# Questions for a Nanobody on VapC: What Does Each Substitution Do?

## The starting design and how it sits

The target is the ribonuclease VapC from Nocardia, a member of a family best known as the toxin half of bacterial toxin–antitoxin pairs. The binder is a nanobody, whose three variable loops (CDR1, CDR2 and CDR3) make the contacts. No laboratory test stands behind what follows: structures and effects on binding alike are computed by a model.

Target sequence: MTVYLDTNILIRHFTQDPPEMGRRATAFLAESETLFLPDLILAETVYVLQSVYQVPRPQVAALSRALIGSRNIATDDLALLIRAVDVYEHHRLSFADAYLVALAESDPGSAVASFDKGIGKVGTARRIEPVP

Starting nanobody: QVQLQESGGGLVQAGGSLRLSCAASGTIDSFSTMGWYRQAPGKERELVAGIFGGVPTNYADSVKGRFTISRDNAKNTVYLQMNSLKPEDTAVYYCAVRILSIPLPFIYTDYWGQGTQVTVSS

In silico complex, binder last:
Amino acid sequence: MTVYLDTNILIRHFTQDPPEMGRRATAFLAESETLFLPDLILAETVYVLQSVYQVPRPQVAALSRALIGSRNIATDDLALLIRAVDVYEHHRLSFADAYLVALAESDPGSAVASFDKGIGKVGTARRIEPVP
Amino acid sequence: QVQLQESGGGLVQAGGSLRLSCAASGTIDSFSTMGWYRQAPGKERELVAGIFGGVPTNYADSVKGRFTISRDNAKNTVYLQMNSLKPEDTAVYYCAVRILSIPLPFIYTDYWGQGTQVTVSS
């Protein structure tokens, strides 16, 4: 049976707050065999860690890598997420923008439509800006 | 390995203030849960205040509004500012850190300081 992870389970686990819910979340994550992490839930988790809990970017990336690298957690495209986290950590981009870069890199001849010049500065994905 | 050293305890009159410090050896990542605990004679150790990342996460009901937890990442130090102290706050205060193991974030290790005595006289 596939069990889809909710952001709150992950946040209780990482923060251990309140302590009892943290303990329960940690045990559940460690003991379950068939967990699935949707891309949207990873993106929300990154946002909450960074914006609500003020976790520095390198540490958010480390937690994200540990999560998607766990043997009992499945994702749609692990290689895509590994690259998205790497772009997020090393460039001044939101996780959503880093995810777009990773998508475009994986699709030859594609581009990202964006007003954010930071996407183009990664140097690995073509950015196009809507014309006036 | 993380080693924690508490300081700032002592004897103070009721209504007074103290600031506890907890200096850590090595780098404590912001995804570590850090906290202050206390143990009065004959009682179990209780959580006083917790912090995750840069955000306080918990305060015991008995200390809300009087105690403030904070963190200085540049100095690898966590603080507990204790105001309006009461005799009931008399205890040994311990700093603790919970670090998630990498690459296995579902395993964590707790590190504890040696404790610092706080005594509040009436």
């Amino acid at each position: 049976m596939t069990v889809y992870l909710d952001t709150n389970i992950l946040i209780r686990h990482f923060t251990q707050d309140p302590p009892e819910m943290g303990r329960r979340a940690t045990a559940f994550l460690a003991e379950s065999e068939t967990l699935f992490l949707p891309d949207l839930i990873l993106a929300e988790t990154v946002y909450v860690l960074q914006s609500v809990y003020q976790v520095p970017r390198p540490q958010v990336a480390a937690l994200s890598r540990a999560l998607i690298g766990s043997r009992n957690i499945a994702t749609d495209d692990l290689a895509l997420l590994i690259r998205a986290v790497d772009v997020y950590e090393h460039h001044r981009l939101s996780f959503a923008d880093a995810y777009l870069v990773a998508l475009a890199e994986s699709d030859p001849g594609s581009a990202v439509a964006s007003f954010d010049k930071g996407i183009g500065k990664v140097g690995t994905a073509r950015r196009i800006e809507p014309v006036p | 390995q993380v080693q924690l050293q508490e300081s700032g305890g002592g004897l103070v009159q009721a209504g007074g203030s103290l600031r506890l410090s907890c200096a850590a050896s090595g780098t404590i990542d912001s995804f570590s849960t850090m906290g202050w605990y206390r143990q009065a004679p004959g009682k179990e150790r209780e959580l006083v205040a917790g912090i995750f990342g840069g955000v306080p996460t918990n305060y015991a009901d008995s200390v809300k509004g009087r105690f403030t937890i904070s963190r200085d990442n540049a100095k690898n130090t966590v603080y507990l500012q204790m105001n309006s102290l009461k005799p009931e706050d008399t205890a040994v205060y311990y700093c603790a850190v919970r670090i998630l193991s990498i690459p296995l974030p579902f395993i964590y290790t707790d590190y504890w300081g040696q404790g610092t005595q706080v005594t509040v006289s009436s």

Residues are numbered sequentially along each chain. In the starting pose, CDR1 places F31 on the target's Q59 and L63. In CDR2, F52 covers the target's F14, T15, L49, Y53 and V55, G54 pairs backbone to backbone with Y53, and T57 and N58 meet D17. CDR3 brings F106 against the target's H13, L29, A30, S70 and I73, while P105 and Y108 sit alongside. Each step below changes the template, meaning the best design so far.

## T57→Y and F106→N

What happens when CDR2 receives a larger aromatic at 57 and CDR3 exchanges an aromatic for a small polar side chain at 106?

Result: a large predicted loss, so the starting design remains the template. T57 had rested on the target's D17, and F106 on H13, L29, A30, S70 and I73. With both substitutions the model finds no pose it trusts, so new contacts can't be read. Asparagine probably suits the largely greasy surroundings of 106 poorly, but the two effects are not separated.

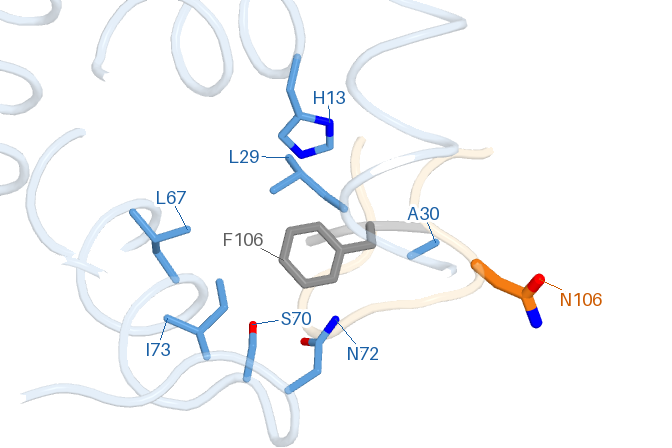
F106→N laid onto the earlier design's pose, with the old side chain gray, the new one orange and the target's H13, L29, A30, L67, S70, N72 and I73 blue. Dashes in these pictures mark polar contacts in a single prediction; some don't hold up in repeat predictions, and the text doesn't count them.

## T33→K, P103→S, L104→S and F106→W

Now position 106 goes to a bigger aromatic, CDR1 gains a lysine, and two CDR3 residues become serine. Does the interface improve?

Result: a clear predicted gain, and this design becomes the template. T33 made only slight contact with the target, whereas K33 hydrogen-bonds to the backbone of T15 and Q16. W106 keeps H13, L29, A30 and I73, adds L67, and hydrogen-bonds to N72. Neither serine holds a steady contact. Tryptophan's larger aromatic surface plausibly helps, though the four substitutions share the credit.

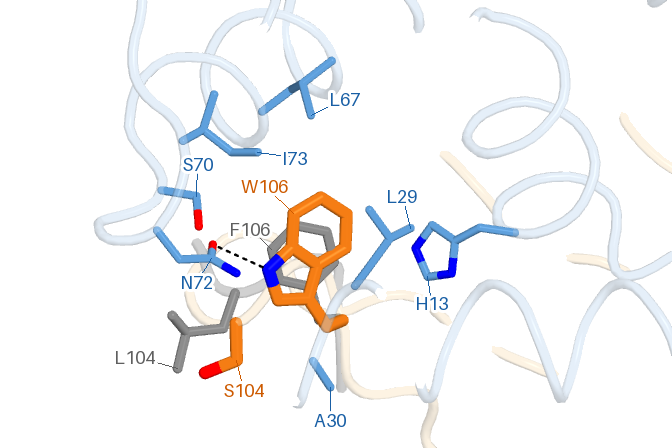
F106→W and L104→S, near the target's H13, L29, A30, L67, S70, N72 and I73.

## F31→W, F52→M, G54→S and Y108→N

Can the template take a larger aromatic at 31, a flexible methionine at 52, a serine at 54 and an asparagine at 108?

Result: the prediction falls a long way, and the template stands. Before the change, F31 touches the target's V55, Q59 and L63, F52 covers its F14-to-V55 patch, G54 pairs with the Y53 backbone, and Y108 hydrogen-bonds to the backbone of H13 and F14. Afterward no reliable pose emerges. With four substitutions at once, the contacts cannot say which one does the damage.

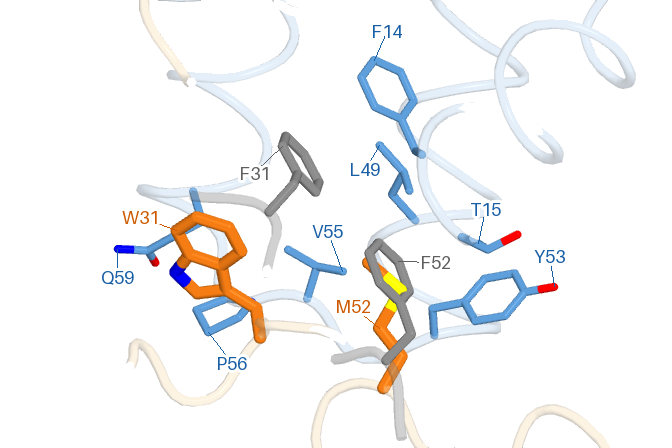
F52→M and F31→W, near the target's F14, T15, L49, Y53, V55, P56 and Q59.

## F52→S and G54→N

What if CDR2 alone changes, trading its phenylalanine for serine and its glycine for asparagine?

Result: another large predicted loss; the template is unchanged. This time the pose is readable. S52 hydrogen-bonds to the backbone of the target's T15 and touches that residue, but F52's contacts with F14, L49, Y53 and V55 are gone. N54 keeps the backbone pairing with Y53. The likely reason is that serine is too small to replace phenylalanine's greasy surface, although N54 may contribute.

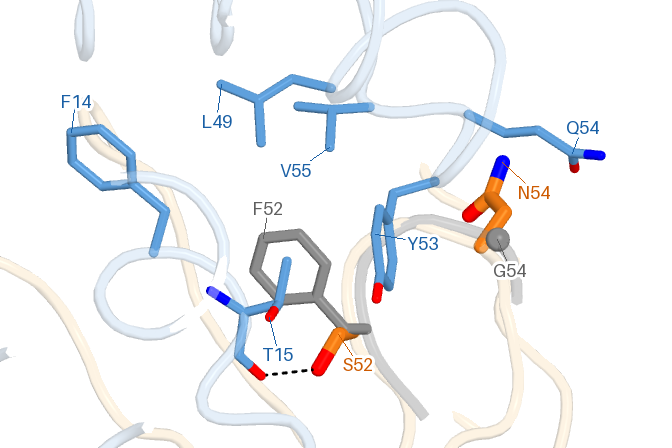
F52→S and G54→N, near the target's F14, T15, L49, Y53, Q54 and V55.

## S30→P, F52→W, L100→I and P105→G

If serine is too small at 52, would tryptophan do, alongside a proline at 30, an isoleucine at 100 and a glycine at 105?

Result: a steep predicted loss, with the template kept. In the template, S30 meets the target's Q59, L100 meets F14, and P105 lies on A66 while its backbone hydrogen-bonds to H13. The model offers no dependable pose for the variant. Size alone may not rescue position 52, but the three companion substitutions leave that open.

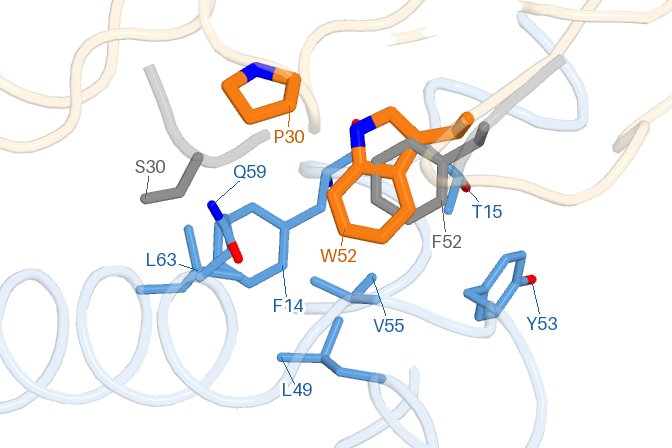
F52→W and S30→P, near the target's F14, T15, L49, Y53, V55, Q59 and L63.

## R98→E and Y108→F

Within CDR3, what follows from reversing the charge at 98 and removing the hydroxyl at 108?

Result: essentially no predicted change, so neither substitution is carried forward. R98 loses its hydrogen bond to the target's Q16, and E98 hardly reaches that residue. F108 still lies against H13 and Q16 but gives up the hydrogen bonds to the backbone of H13 and F14. Apparently the aromatic ring preserves much of what 108 offers, and these polar contacts add little to the prediction.

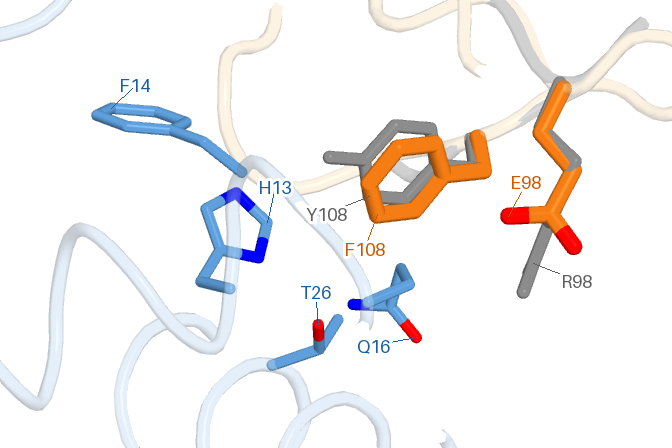
Y108→F and R98→E, near the target's H13, F14, Q16 and T26.

## S30→M and R98→K

How does the template respond to a longer, greasier side chain at 30 and a lysine at 98?

Result: a predicted gain, and both substitutions enter the template. S30 had touched only the target's Q59; M30 covers P56 as well, and its backbone hydrogen-bonds to Q59. K98 barely meets Q16, losing arginine's hydrogen bond. The added nonpolar surface at 30 is the likelier source of the improvement, though the pair was not split.

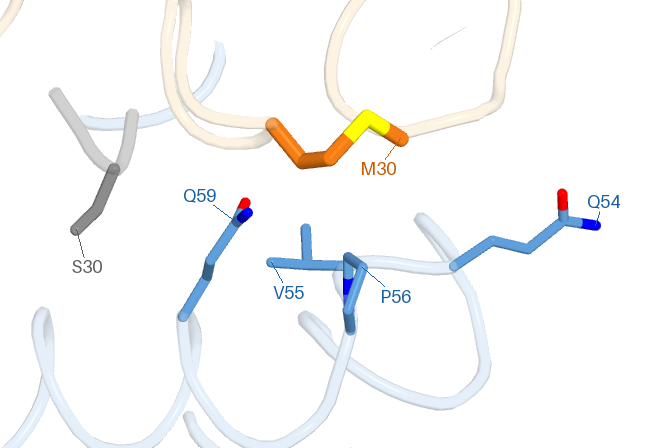
S30→M, with the old binder laid onto the new pose, near the target's Q54, V55, P56 and Q59.

## F31→Y and S101→D

Does adding a hydroxyl at 31 in CDR1, together with an acid at 101 in CDR3, help or hurt?

Result: it helps, with a further predicted gain, and the pair joins the template. Y31 keeps F31's contacts with the target's Q59 and L63, while position 101 has no steady contact before or after. Nearby, K98 now rests on Q16 and I102 reaches L63. The direct contacts of the changed residues do not explain the gain.

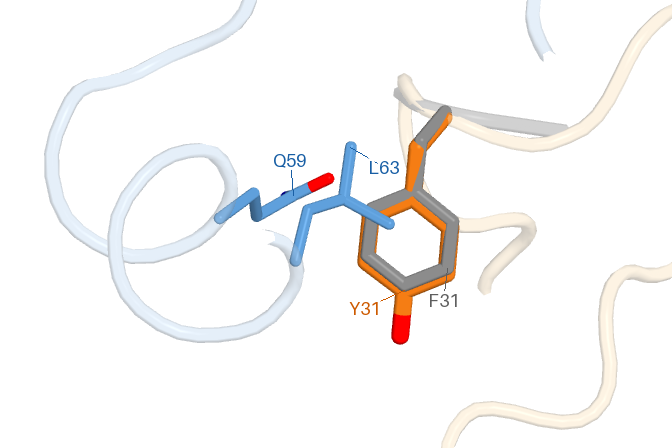
F31→Y, near the target's Q59 and L63.

## F52→P and N58→Y

What becomes of CDR2 with a rigid proline at 52 and an aromatic at 58?

Result: much weaker predicted binding; the template holds. P52 touches only T15 of the target patch that F52 covered. Y58 does find P19, where N58 had just grazed D17. Elsewhere, M30 loses Q59 and K33 loses its bond to the T15 backbone. Proline's smaller surface probably cannot replace the phenylalanine ring, and the new contact at 58 does not make up the difference.

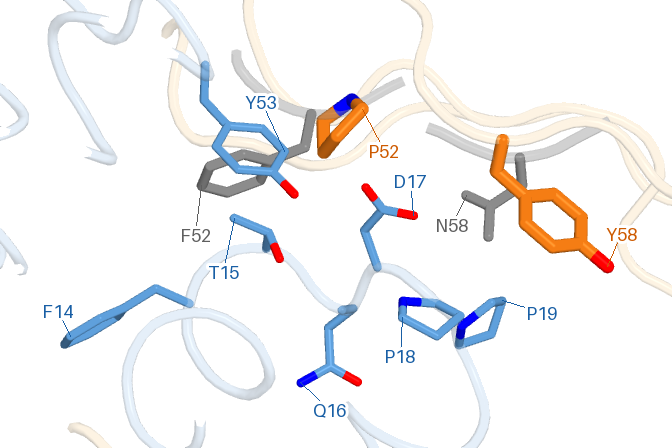
F52→P and N58→Y, near the target's F14, T15, Q16, D17, P18, P19 and Y53.

## F52→S, T57→F, L100→Y and Y108→F

Could new aromatics at 57 and 100 compensate for serine at 52, with phenylalanine at 108?

Result: no; the predicted loss is large and the template stays. T57 had lain on the target's D17 and L100 on F14, but the variant yields no pose worth reading. Serine again removes the greasy bulk at 52, a plausible contributor, while the share of the other substitutions is unknown.

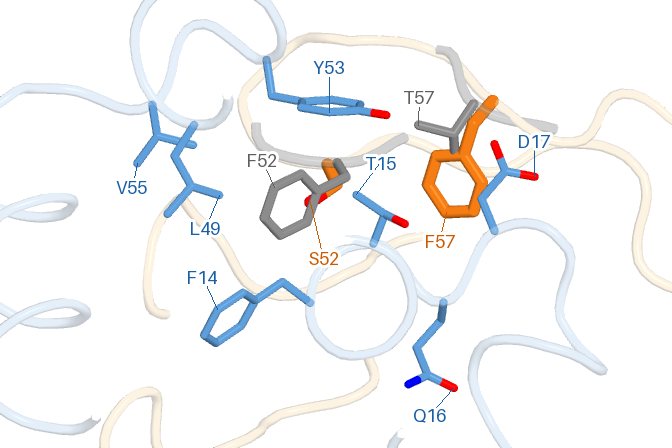
F52→S and T57→F laid onto the earlier design's pose, near the target's F14, T15, Q16, D17, L49, Y53 and V55.

## W106→M and Y108→N

What if both of these CDR3 aromatics go, one to methionine and the other to asparagine?

Result: a large predicted loss, leaving the template as it was. W106 had packed against the target's H13, L29, A30, L67, S70 and I73 and bonded to N72; M106 makes only faint contact with part of that group. N108 likewise grazes H13, Q16 and T26. I102 also loses A62 and L63. Losing two broad aromatic surfaces is the probable cause.

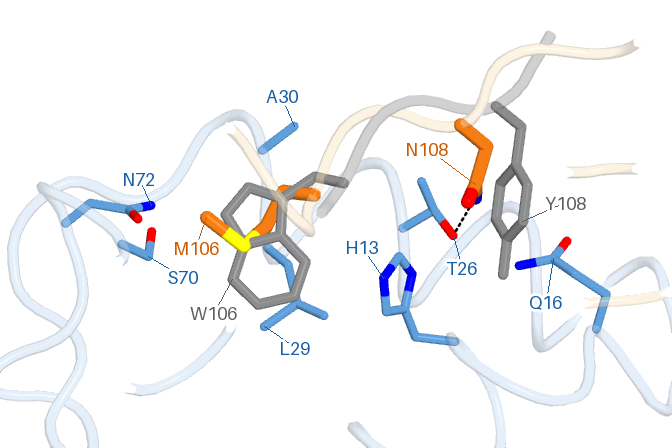
W106→M and Y108→N, near the target's H13, Q16, T26, L29, A30, S70 and N72.

## F52→M and N58→Q

Methionine is greasy too. Can it stand in for phenylalanine at 52, with a longer amide at 58?

Result: the predicted loss is again large, and the template survives. M52 retains the target's F14, T15, Y53 and V55 but drops L49, while Q58 picks up P19. So modest a change in contacts does not fully explain so big a drop. The missing aromatic ring may matter.

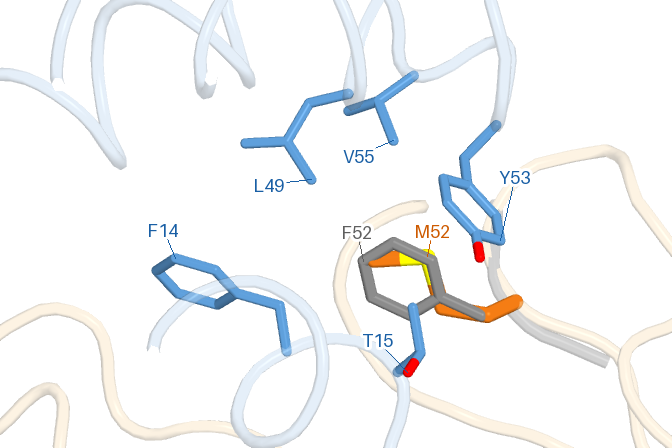
F52→M, near the target's F14, T15, L49, Y53 and V55.

## G53→V and Y108→S

Is there room for a branched side chain at 53, while 108 shrinks to serine?

Result: binding is predicted to be far weaker, so the template remains. G53 only brushes the target's Y53 and V55; Y108 lies on H13 and Q16 and bonds to the backbone of H13 and F14. No credible pose is returned. Serine lacks tyrosine's ring, a likely handicap, but valine's part cannot be judged.

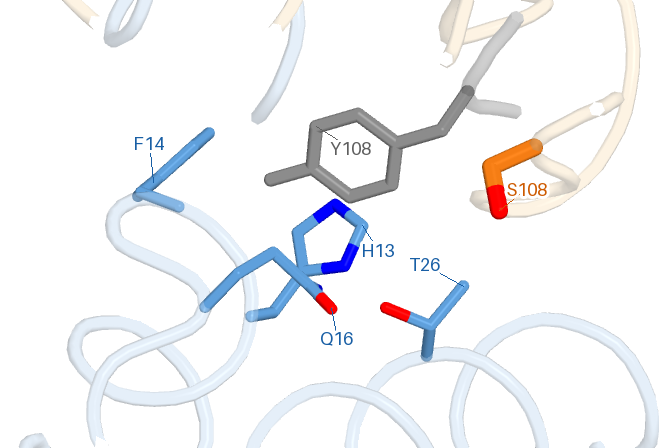
Y108→S, near the target's H13, F14, Q16 and T26.

## D29→S and Y31→G

What does CDR1 lose, if anything, when the side chain at 31 is removed and the acid at 29 becomes serine?

Result: a plain predicted loss, and the template is kept. S29 grazes the target's Q59 just as D29 did. G31 makes only weak contact with V55, Q59 and L63, where Y31 had packed on the last two. M30 loses its backbone bond to Q59, and I102 lets go of A62 and L63. The missing aromatic side chain is the likeliest reason.

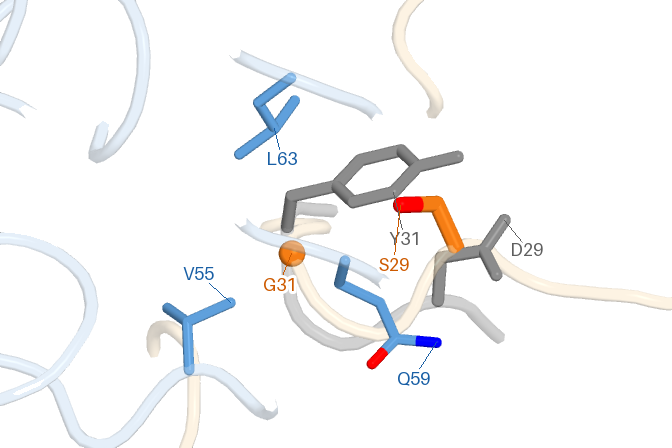
Y31→G and D29→S, near the target's V55, Q59 and L63.

## K33→R, G54→S, I102→F and Y108→L

Finally, can arginine replace lysine at 33 while 54, 102 and 108 also change?

Result: a large predicted loss, with the template untouched. K33 had hydrogen-bonded to the backbone of the target's T15 and Q16, and I102 had packed on A62, L63 and A66. The variant has no trustworthy pose, so the contacts assign no blame among the four.

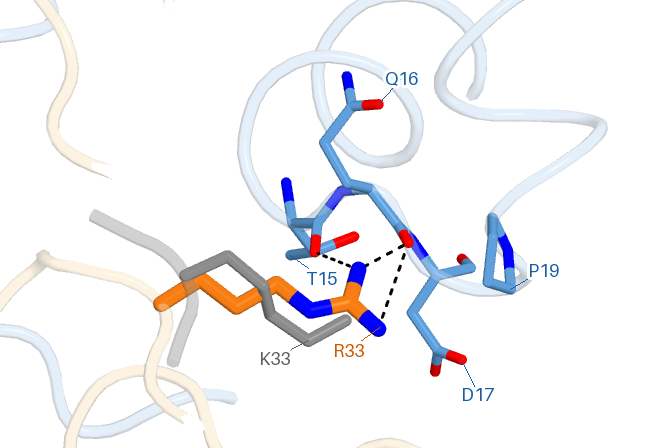
K33→R, near the target's T15, Q16, D17 and P19.

## The final design

The overall best is the design that took in F31→Y and S101→D, a large predicted gain over the start.

Final nanobody: QVQLQESGGGLVQAGGSLRLSCAASGTIDMYSKMGWYRQAPGKERELVAGIFGGVPTNYADSVKGRFTISRDNAKNTVYLQMNSLKPEDTAVYYCAVKILDISSPWIYTDYWGQGTQVTVSS

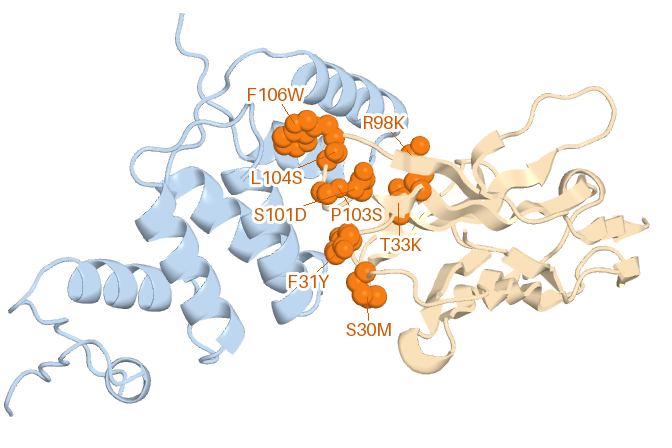
The whole final complex, with the target pale blue, the binder pale orange and the side chains that differ from the start shown as orange spheres.

## What this target wants from a binder

The predictions favor a greasy, aromatic core. At 52, phenylalanine covers the target's F14, T15, L49, Y53 and V55; serine, proline, methionine and tryptophan all accompany large losses, though never alone. At 106, a broad aromatic suits the pocket of H13, L29, A30, L67 and I73, with tryptophan favored over phenylalanine and both asparagine and methionine doing badly in combination.

At 108, keep an aromatic ring: phenylalanine is tolerated in one pairing, while asparagine, serine and leucine appear only in losing sets. At 31, tyrosine or phenylalanine fits beside Q59 and L63, and glycine is best avoided; tryptophan failed only in company.

Around this core, the predictions favor a nonpolar methionine at 30 near P56 and Q59, and a lysine at 33 that reaches the backbone of T15 and Q16. Position 98 seems forgiving. Evidence at 54, 57, 100, 102 and 105 comes only from mixed sets, so keeping the final design's residues there is the cautious choice rather than a proven need.